# Side-chain swaps in an antibody against the NrdR ATP-cone domain

A binder at this site had to cover exposed hydrophobic side chains while accommodating the charged residues around them. Burying nonpolar surface is generally favorable, but taking water away from a charge is costly unless a partner replaces it. The target was the ATP-cone domain of the transcriptional repressor NrdR from Fusobacterium nucleatum subsp. nucleatum, and the binder was an antibody Fv. All structures and binding outcomes here were computed predictions, not measurements.

Target sequence: IYVVKKDNRRVKYDREKLLRGLTFATAKRNVSREELDKIITDIERSLQNSLISEISSKDLGEKVLEKLRELDQVAYVRFASVYKEFDDIKS

Starting design: VH: QVQLQQSGPRLVRPSQTLSLTCAISGDSDSNDGYSWSWIRQSPSRGLEWLGRTGYFFEWGNDYAVSVKSRITVNPDTSRNQFTLQLNSVTPEDTALYYCARLDPLELAFDIWGQGTLVTVSS VL: QSALTQPASVSGSPGQSITISCTGTSSGGVLIQLVSWYQQHPDKAPKVLLYEVSKRASGVSSRFSGSKSGNTASLTISGLQAEDQADYHCSSIGSGFKIVFGGGTKLTVL

The prefixes H: and L: mark the antibody's heavy and light chains, and target residues carry no prefix. Numbering is sequential along each chain, not by an antibody scheme.

In the starting model, CDR-H2 and CDR-H3 met Phe24, while CDR-H3 and the light-chain loops gathered around Val77. Each trial was compared with the parent sequence, the best design up to that point, and a swap was carried forward only if it improved the prediction.

## Trial 1: Threonine in place of L:Phe97

In CDR-L3, L:Phe97 rested against the helical residues Tyr76, Val77 and Ala80. Of the parent sequence and the threonine variant, the better predicted binder was the parent. The variant could not be placed reliably on the target. A small, polar side chain probably covered this nonpolar patch poorly.

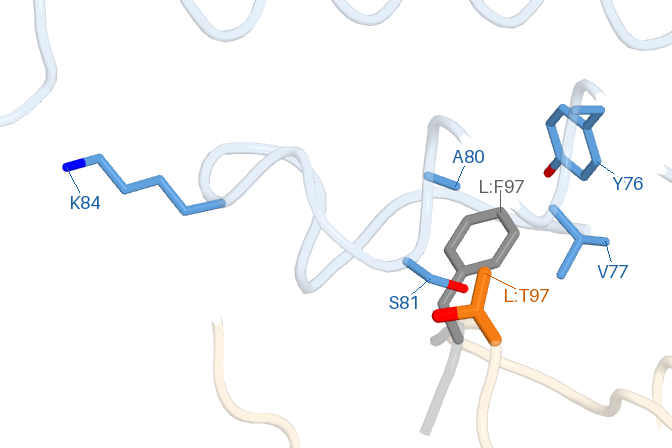
Threonine (orange) in place of L:Phe97 (gray), with target residues including Tyr76, Val77 and Ala80 in blue. The close-ups each come from a single predicted structure, whose polar contacts are dashed; a bond that most other predictions lack is treated as absent in the text.

## Trial 2: Arginine in place of H:Leu107

H:Leu107, in CDR-H3, lay against Val77 and Arg78. The predicted effect of arginine was to weaken binding. No dependable bound structure emerged, but a positive charge would plausibly be unwelcome between a valine and another arginine.

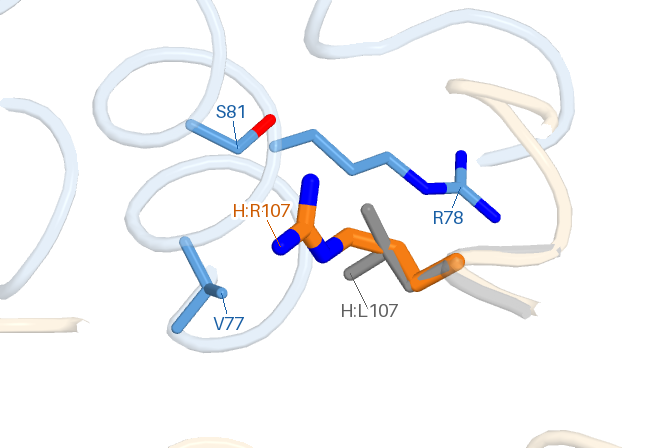
Arginine in place of H:Leu107, overlaid on the parent's pose with Val77, Arg78 and Ser81.

## Trial 3: Leucine in place of L:Phe97

This swap put an aliphatic side chain where the ring had met Tyr76, Val77 and Ala80. The resulting antibody was predicted to bind about as tightly as the parent sequence. Leucine only grazed Ala80. Alongside the threonine result, this suggested that hydrophobic bulk mattered more than the ring's particular contacts.

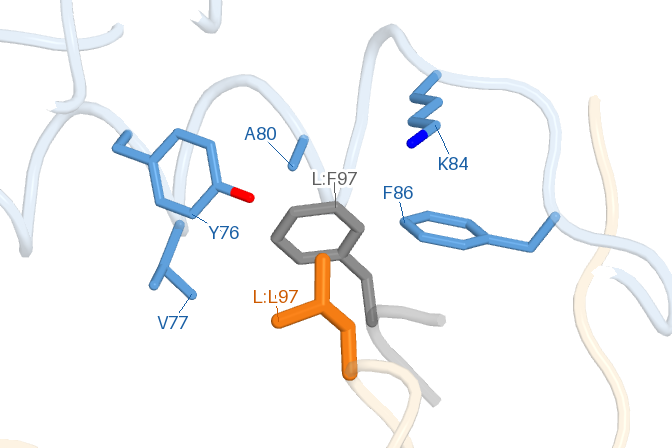
Leucine in place of L:Phe97, with Tyr76, Val77 and Ala80.

## Trial 4: Tryptophan in place of H:Phe57

H:Phe57, in CDR-H2, sat against a helix at Lys17 and Gly21. The tryptophan variant showed a loss in computed affinity. Its position on the target was uncertain, so poor accommodation of the larger ring remained only a possible explanation.

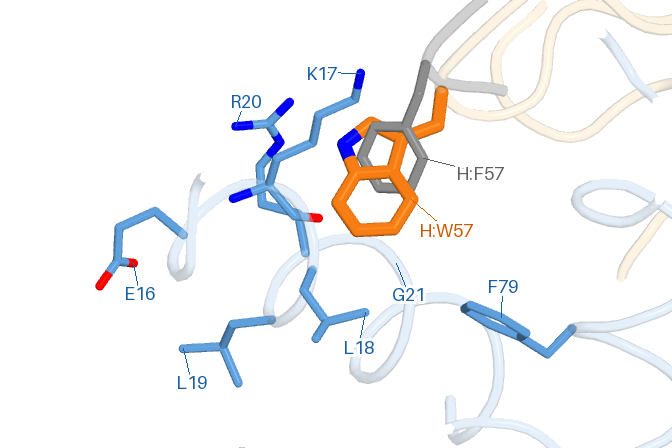
Tryptophan in place of H:Phe57, overlaid on the parent's pose with Lys17, Arg20 and Gly21.

## Trial 5: Asparagine in place of H:Gly60

H:Gly60, also in CDR-H2, had no consistent contact with the target. Asparagine brought essentially no predicted change from the parent sequence. It brushed Glu85 and the antibody shifted: H:Leu107 traded Arg78 for Val74, L:Leu34 left Val74, and L:Gln33 settled against Gln73. These gains and losses may have cancelled.

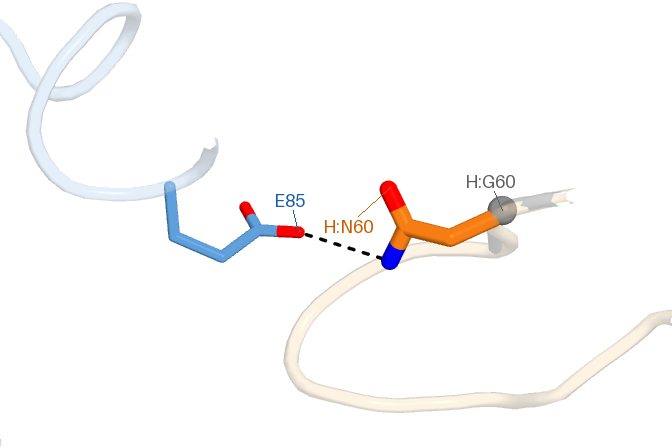
Asparagine in place of H:Gly60 near Glu85, with the parent overlaid on the variant's pose.

## Trial 6: Serine in place of H:Glu58

In CDR-H2, H:Glu58 formed a salt bridge with the strand residue Lys5, although it also lay near the negative Asp87. With serine there, binding was expected to be poorer. The variant had no reliable bound arrangement. Pairing with a positive residue was probably worth more than any relief from repulsion by Asp87.

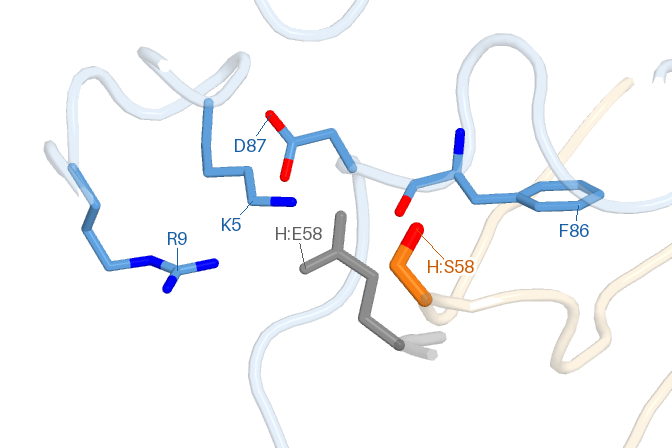
Serine in place of H:Glu58, overlaid on the parent's pose with Lys5, Arg9 and Asp87.

## Trial 7: Arginine in place of H:Gly33

H:Gly33, in CDR-H1, made only glancing contact with Phe24 and Val82. Between the arginine variant and the parent sequence, the prediction favored the parent. The new contacts could not be established. Arginine may have lacked room, or the loop may have needed glycine's backbone freedom.

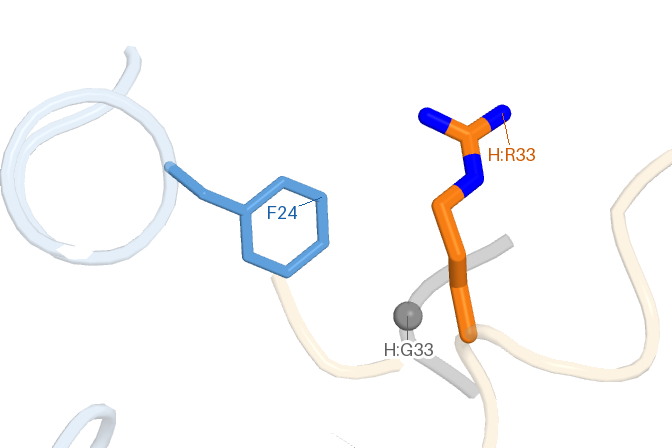
Arginine in place of H:Gly33, with Phe24.

## Trial 8: Arginine in place of H:Pro104

H:Pro104, in CDR-H3, rested on Phe24. Arginine was predicted to strengthen binding greatly, and this variant became the parent sequence.

The new side chain lay against both Phe24 and Val82, and the antibody repositioned. Neighboring H:Leu105 gained packing against Phe24 and Arg78, while H:Leu107 left Arg78 and L:Gln33 lost its hydrogen bond to Gln73. Arginine's long hydrocarbon stem can cover nonpolar surface while its charged tip stays in polar surroundings, which probably suited this spot.

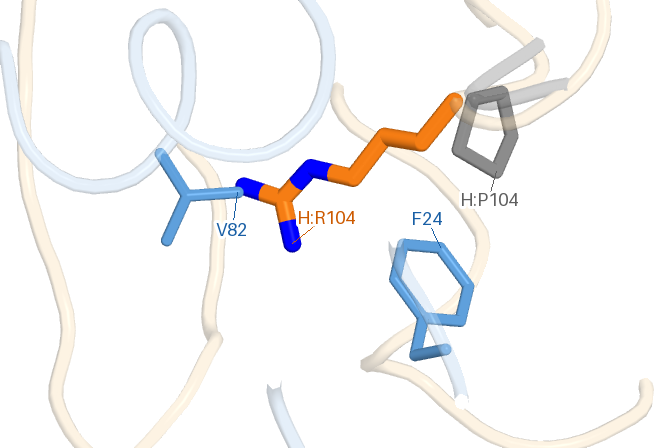
Arginine in place of H:Pro104, with Phe24 and Val82.

## Trial 9: Aspartate in place of H:Glu58

In the new parent sequence, the salt bridge from H:Glu58 went to Arg9. Aspartate produced a looser predicted binder. It kept that bridge, so the contacts did not explain the loss. Being one methylene shorter, it may have reached its partner with less favorable geometry.

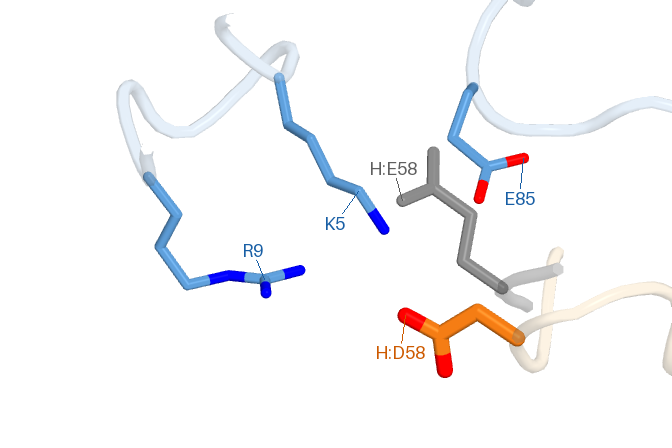
Aspartate in place of H:Glu58, with Lys5, Arg9 and Glu85.

## Trial 10: Aspartate in place of L:Gln33

L:Gln33, in CDR-L1, by now only skimmed Gln73. The aspartate variant showed no appreciable change in computed affinity. It touched Gln73 just as lightly, and elsewhere H:Asp62 gained contact with Lys84. Such a marginal position apparently tolerated an added charge.

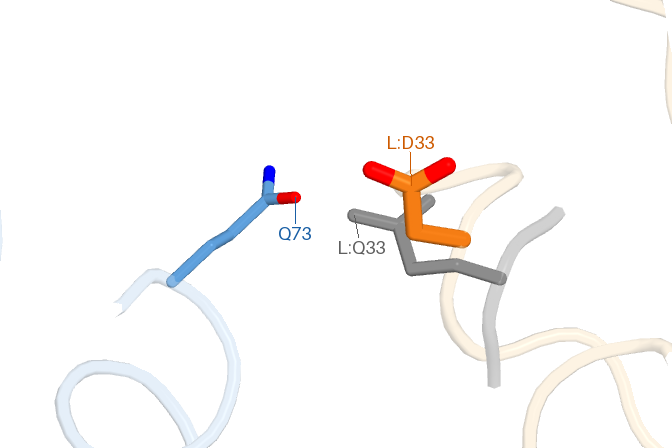
Aspartate in place of L:Gln33, with Gln73.

## Trial 11: Serine in place of H:Arg104

H:Arg104 spanned Phe24 and Val82. Serine was a large predicted regression from the parent sequence, and the variant had no trustworthy placement. It was probably too short to cover those residues. The result also argued that merely removing proline had not been the source of arginine's benefit.

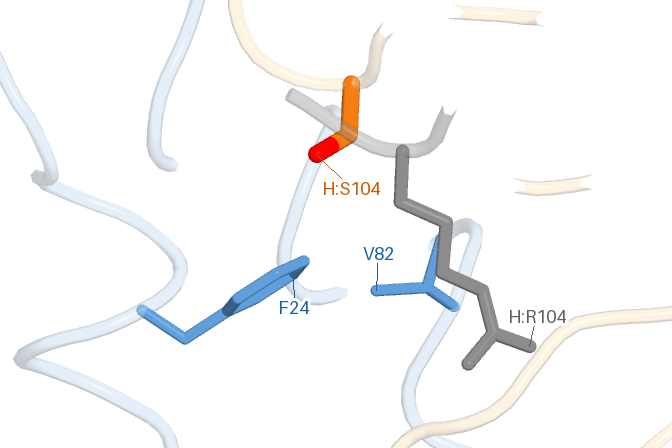
Serine in place of H:Arg104, with Phe24 and Val82.

## Trial 12: Valine in place of L:Leu34

L:Leu34, in CDR-L1, touched Val74 and Val77. With valine there, binding was expected to be better, and the swap joined H:Arg104 in the parent sequence.

Valine itself kept only the Val77 contact. However, L:Glu52 now lay against Val74, H:Leu107 returned to Arg78, and L:Gln33 recovered its hydrogen bond to Gln73. The smaller side chain seemed to let its neighbors fit more closely.

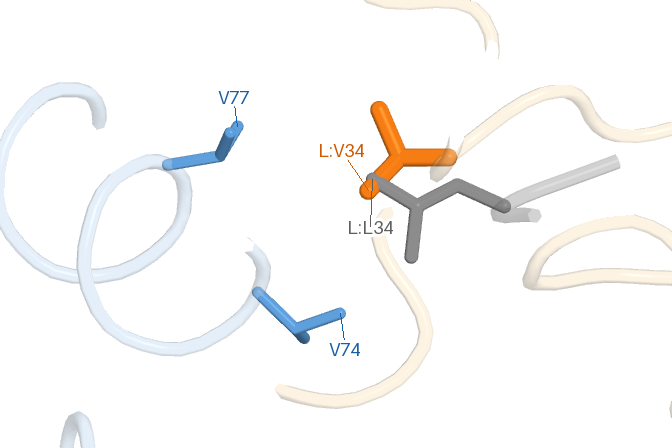
Valine in place of L:Leu34, with Val74 and Val77.

## Trial 13: Tyrosine in place of H:Phe56

H:Phe56, in CDR-H2, nestled among Gly21, Phe24, Val82 and Phe86. Neither the parent sequence nor the tyrosine variant was clearly the better predicted binder, so phenylalanine stayed. Tyrosine lost Phe24 but held the other contacts, suggesting that the site could accept a hydroxyl without profiting from it.

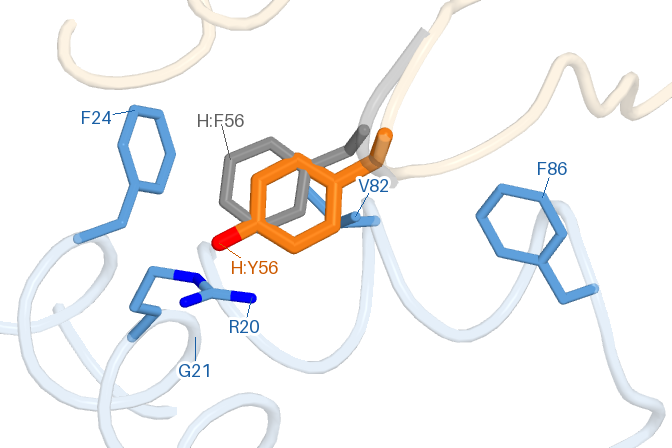
Tyrosine in place of H:Phe56, with Gly21, Phe24, Val82 and Phe86.

## Trial 14: Proline in place of H:Phe57

H:Phe57 now lay along Lys17 and Arg20. Proline weakened the modelled binding. It touched Lys17 and Phe86 but not Arg20, while H:Glu58 moved from Phe86 to Ile89 and H:Asn61 lost a backbone hydrogen bond with Glu85. Proline's short reach and constrained backbone may both have disturbed the loop's fit.

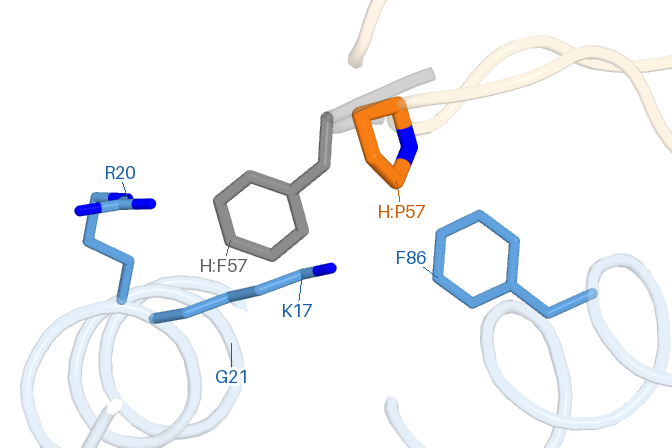
Proline in place of H:Phe57, with Lys17, Arg20 and Phe86.

## Trial 15: Tyrosine in place of H:Arg104

In this parent sequence, H:Arg104 formed a salt bridge with Glu85 as well as covering Phe24 and Val82. Tyrosine gave a far looser predicted binder. Its ring met Phe24, Ser81 and Val82, but the bridge was gone. The H:Asn61 backbone bond to Glu85 and the H:Leu105 contact with Ala27 also disappeared, as did a close approach of L:Lys98 to Lys84. Packing alone apparently could not replace the charge pair.

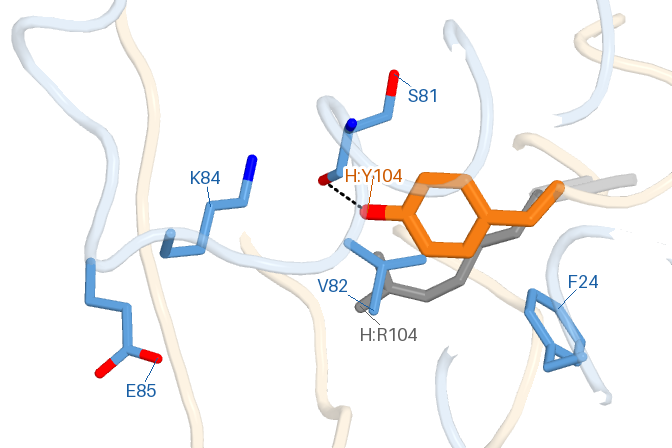
Tyrosine in place of H:Arg104, with Phe24, Ser81, Val82 and Glu85.

## Trial 16: Tryptophan in place of H:Arg104

Here an indole ring replaced the side chain that joined Phe24, Val82 and Glu85. The variant showed a large loss in computed affinity. Tryptophan touched Val82 and Phe86, while H:Leu105 left Phe24 and H:Glu58 lost its bridge to Arg9. As with tyrosine, bulk seemed a poor substitute for flexible reach and a positive tip.

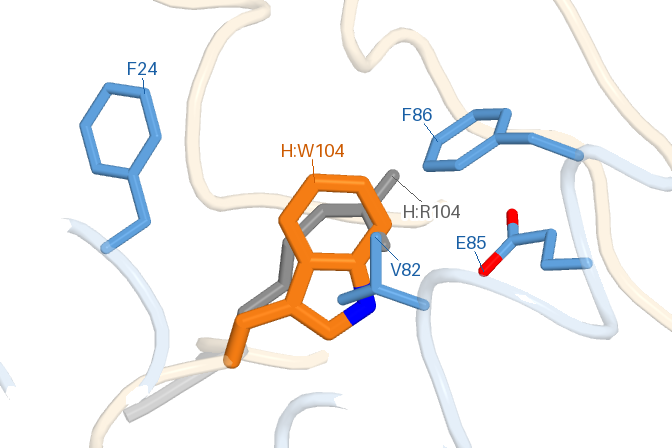
Tryptophan in place of H:Arg104, with Phe24, Val82, Glu85 and Phe86.

## Trial 17: Isoleucine in place of L:Leu31

L:Leu31, in CDR-L1, leaned on Val77. Isoleucine was a predicted improvement on the parent sequence and was carried forward. It also touched Val77, while H:Phe56 lost Phe86 and L:Gln33 lost its hydrogen bond to Gln73. These contacts did not account for the gain, although branching nearer the backbone may have improved the local fit.

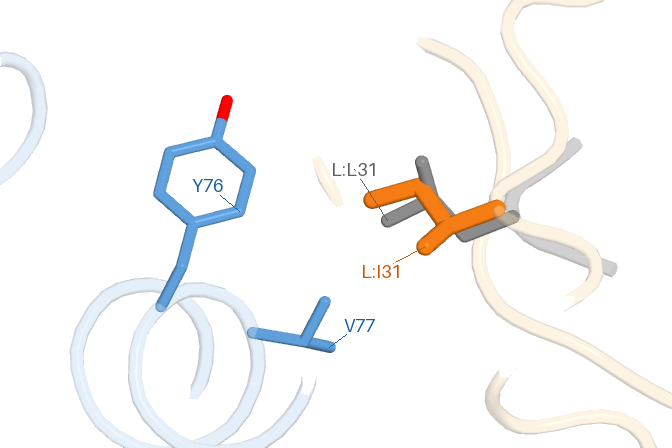
Isoleucine in place of L:Leu31, with Tyr76 and Val77.

## Trial 18: Lysine in place of L:Glu52

L:Glu52, in CDR-L2, formed a salt bridge with the loop residue Arg29 and touched Val74. With lysine there, binding was expected to be poorer. The new positive charge sat near both Arg29 and Arg78. Elsewhere, H:Phe56 regained Phe86, H:Asp62 met Lys84, and L:Lys55 was no longer close to Arg29. Turning an attraction into a repulsion probably outweighed those changes.

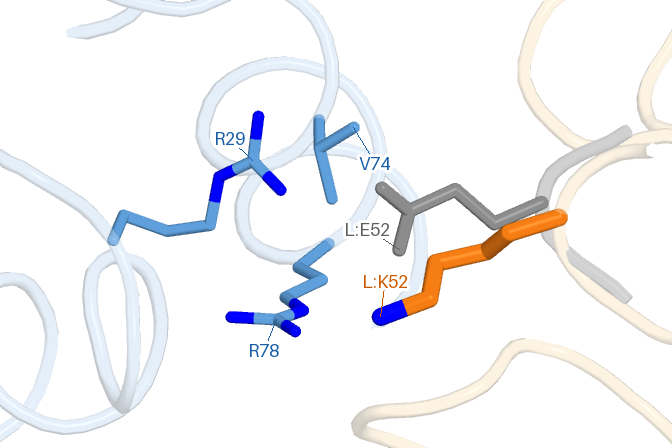
Lysine in place of L:Glu52, with Arg29, Val74 and Arg78.

## The highest-ranked design

The best design in the series carried arginine in place of H:Pro104, valine in place of L:Leu34 and isoleucine in place of L:Leu31. Its predicted binding was far better than that of the starting design, and its interface was modelled with confidence.

Final design: VH: QVQLQQSGPRLVRPSQTLSLTCAISGDSDSNDGYSWSWIRQSPSRGLEWLGRTGYFFEWGNDYAVSVKSRITVNPDTSRNQFTLQLNSVTPEDTALYYCARLDRLELAFDIWGQGTLVTVSS VL: QSALTQPASVSGSPGQSITISCTGTSSGGVIIQVVSWYQQHPDKAPKVLLYEVSKRASGVSSRFSGSKSGNTASLTISGLQAEDQADYHCSSIGSGFKIVFGGGTKLTVL

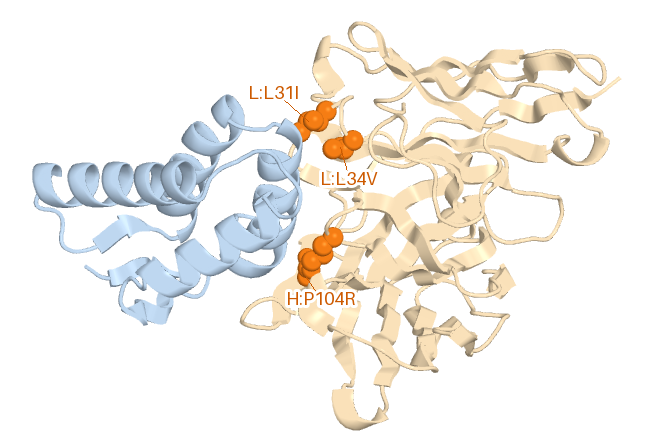
The whole final complex, with the target in pale blue, the antibody in pale orange and the side chains that differ from the start as orange spheres.

## What this target wanted from a binder

The clearest predicted preference was for H:Arg104, which combined packing against Phe24 and Val82 with a salt bridge to Glu85. Proline, serine, tyrosine and tryptophan all ranked far below it.

Around it, the predictions favored hydrophobic side chains of suitable size. Phenylalanine or tyrosine served at H:56, whereas H:57 favored phenylalanine over tryptophan or proline. H:Leu105, which was never varied, covered Phe24, Ala27 and Arg78. Val77 was surrounded by H:Leu107, L:Ile31 and L:Ile93, and the beta-branched residues isoleucine at L:31 and valine at L:34 each outranked leucine. At L:97, phenylalanine and leucine were comparable, while threonine fell short.

At the charged rim, the predictions favored glutamate at H:58, facing Arg9, and at L:52, facing Arg29. Even aspartate was a poorer choice at H:58. They argued against lysine at L:52 and arginine at H:33 or H:107. Among the swaps tried, an added positive charge helped only at H:104, where its stem had nonpolar surface to cover and its tip could reach an acidic partner.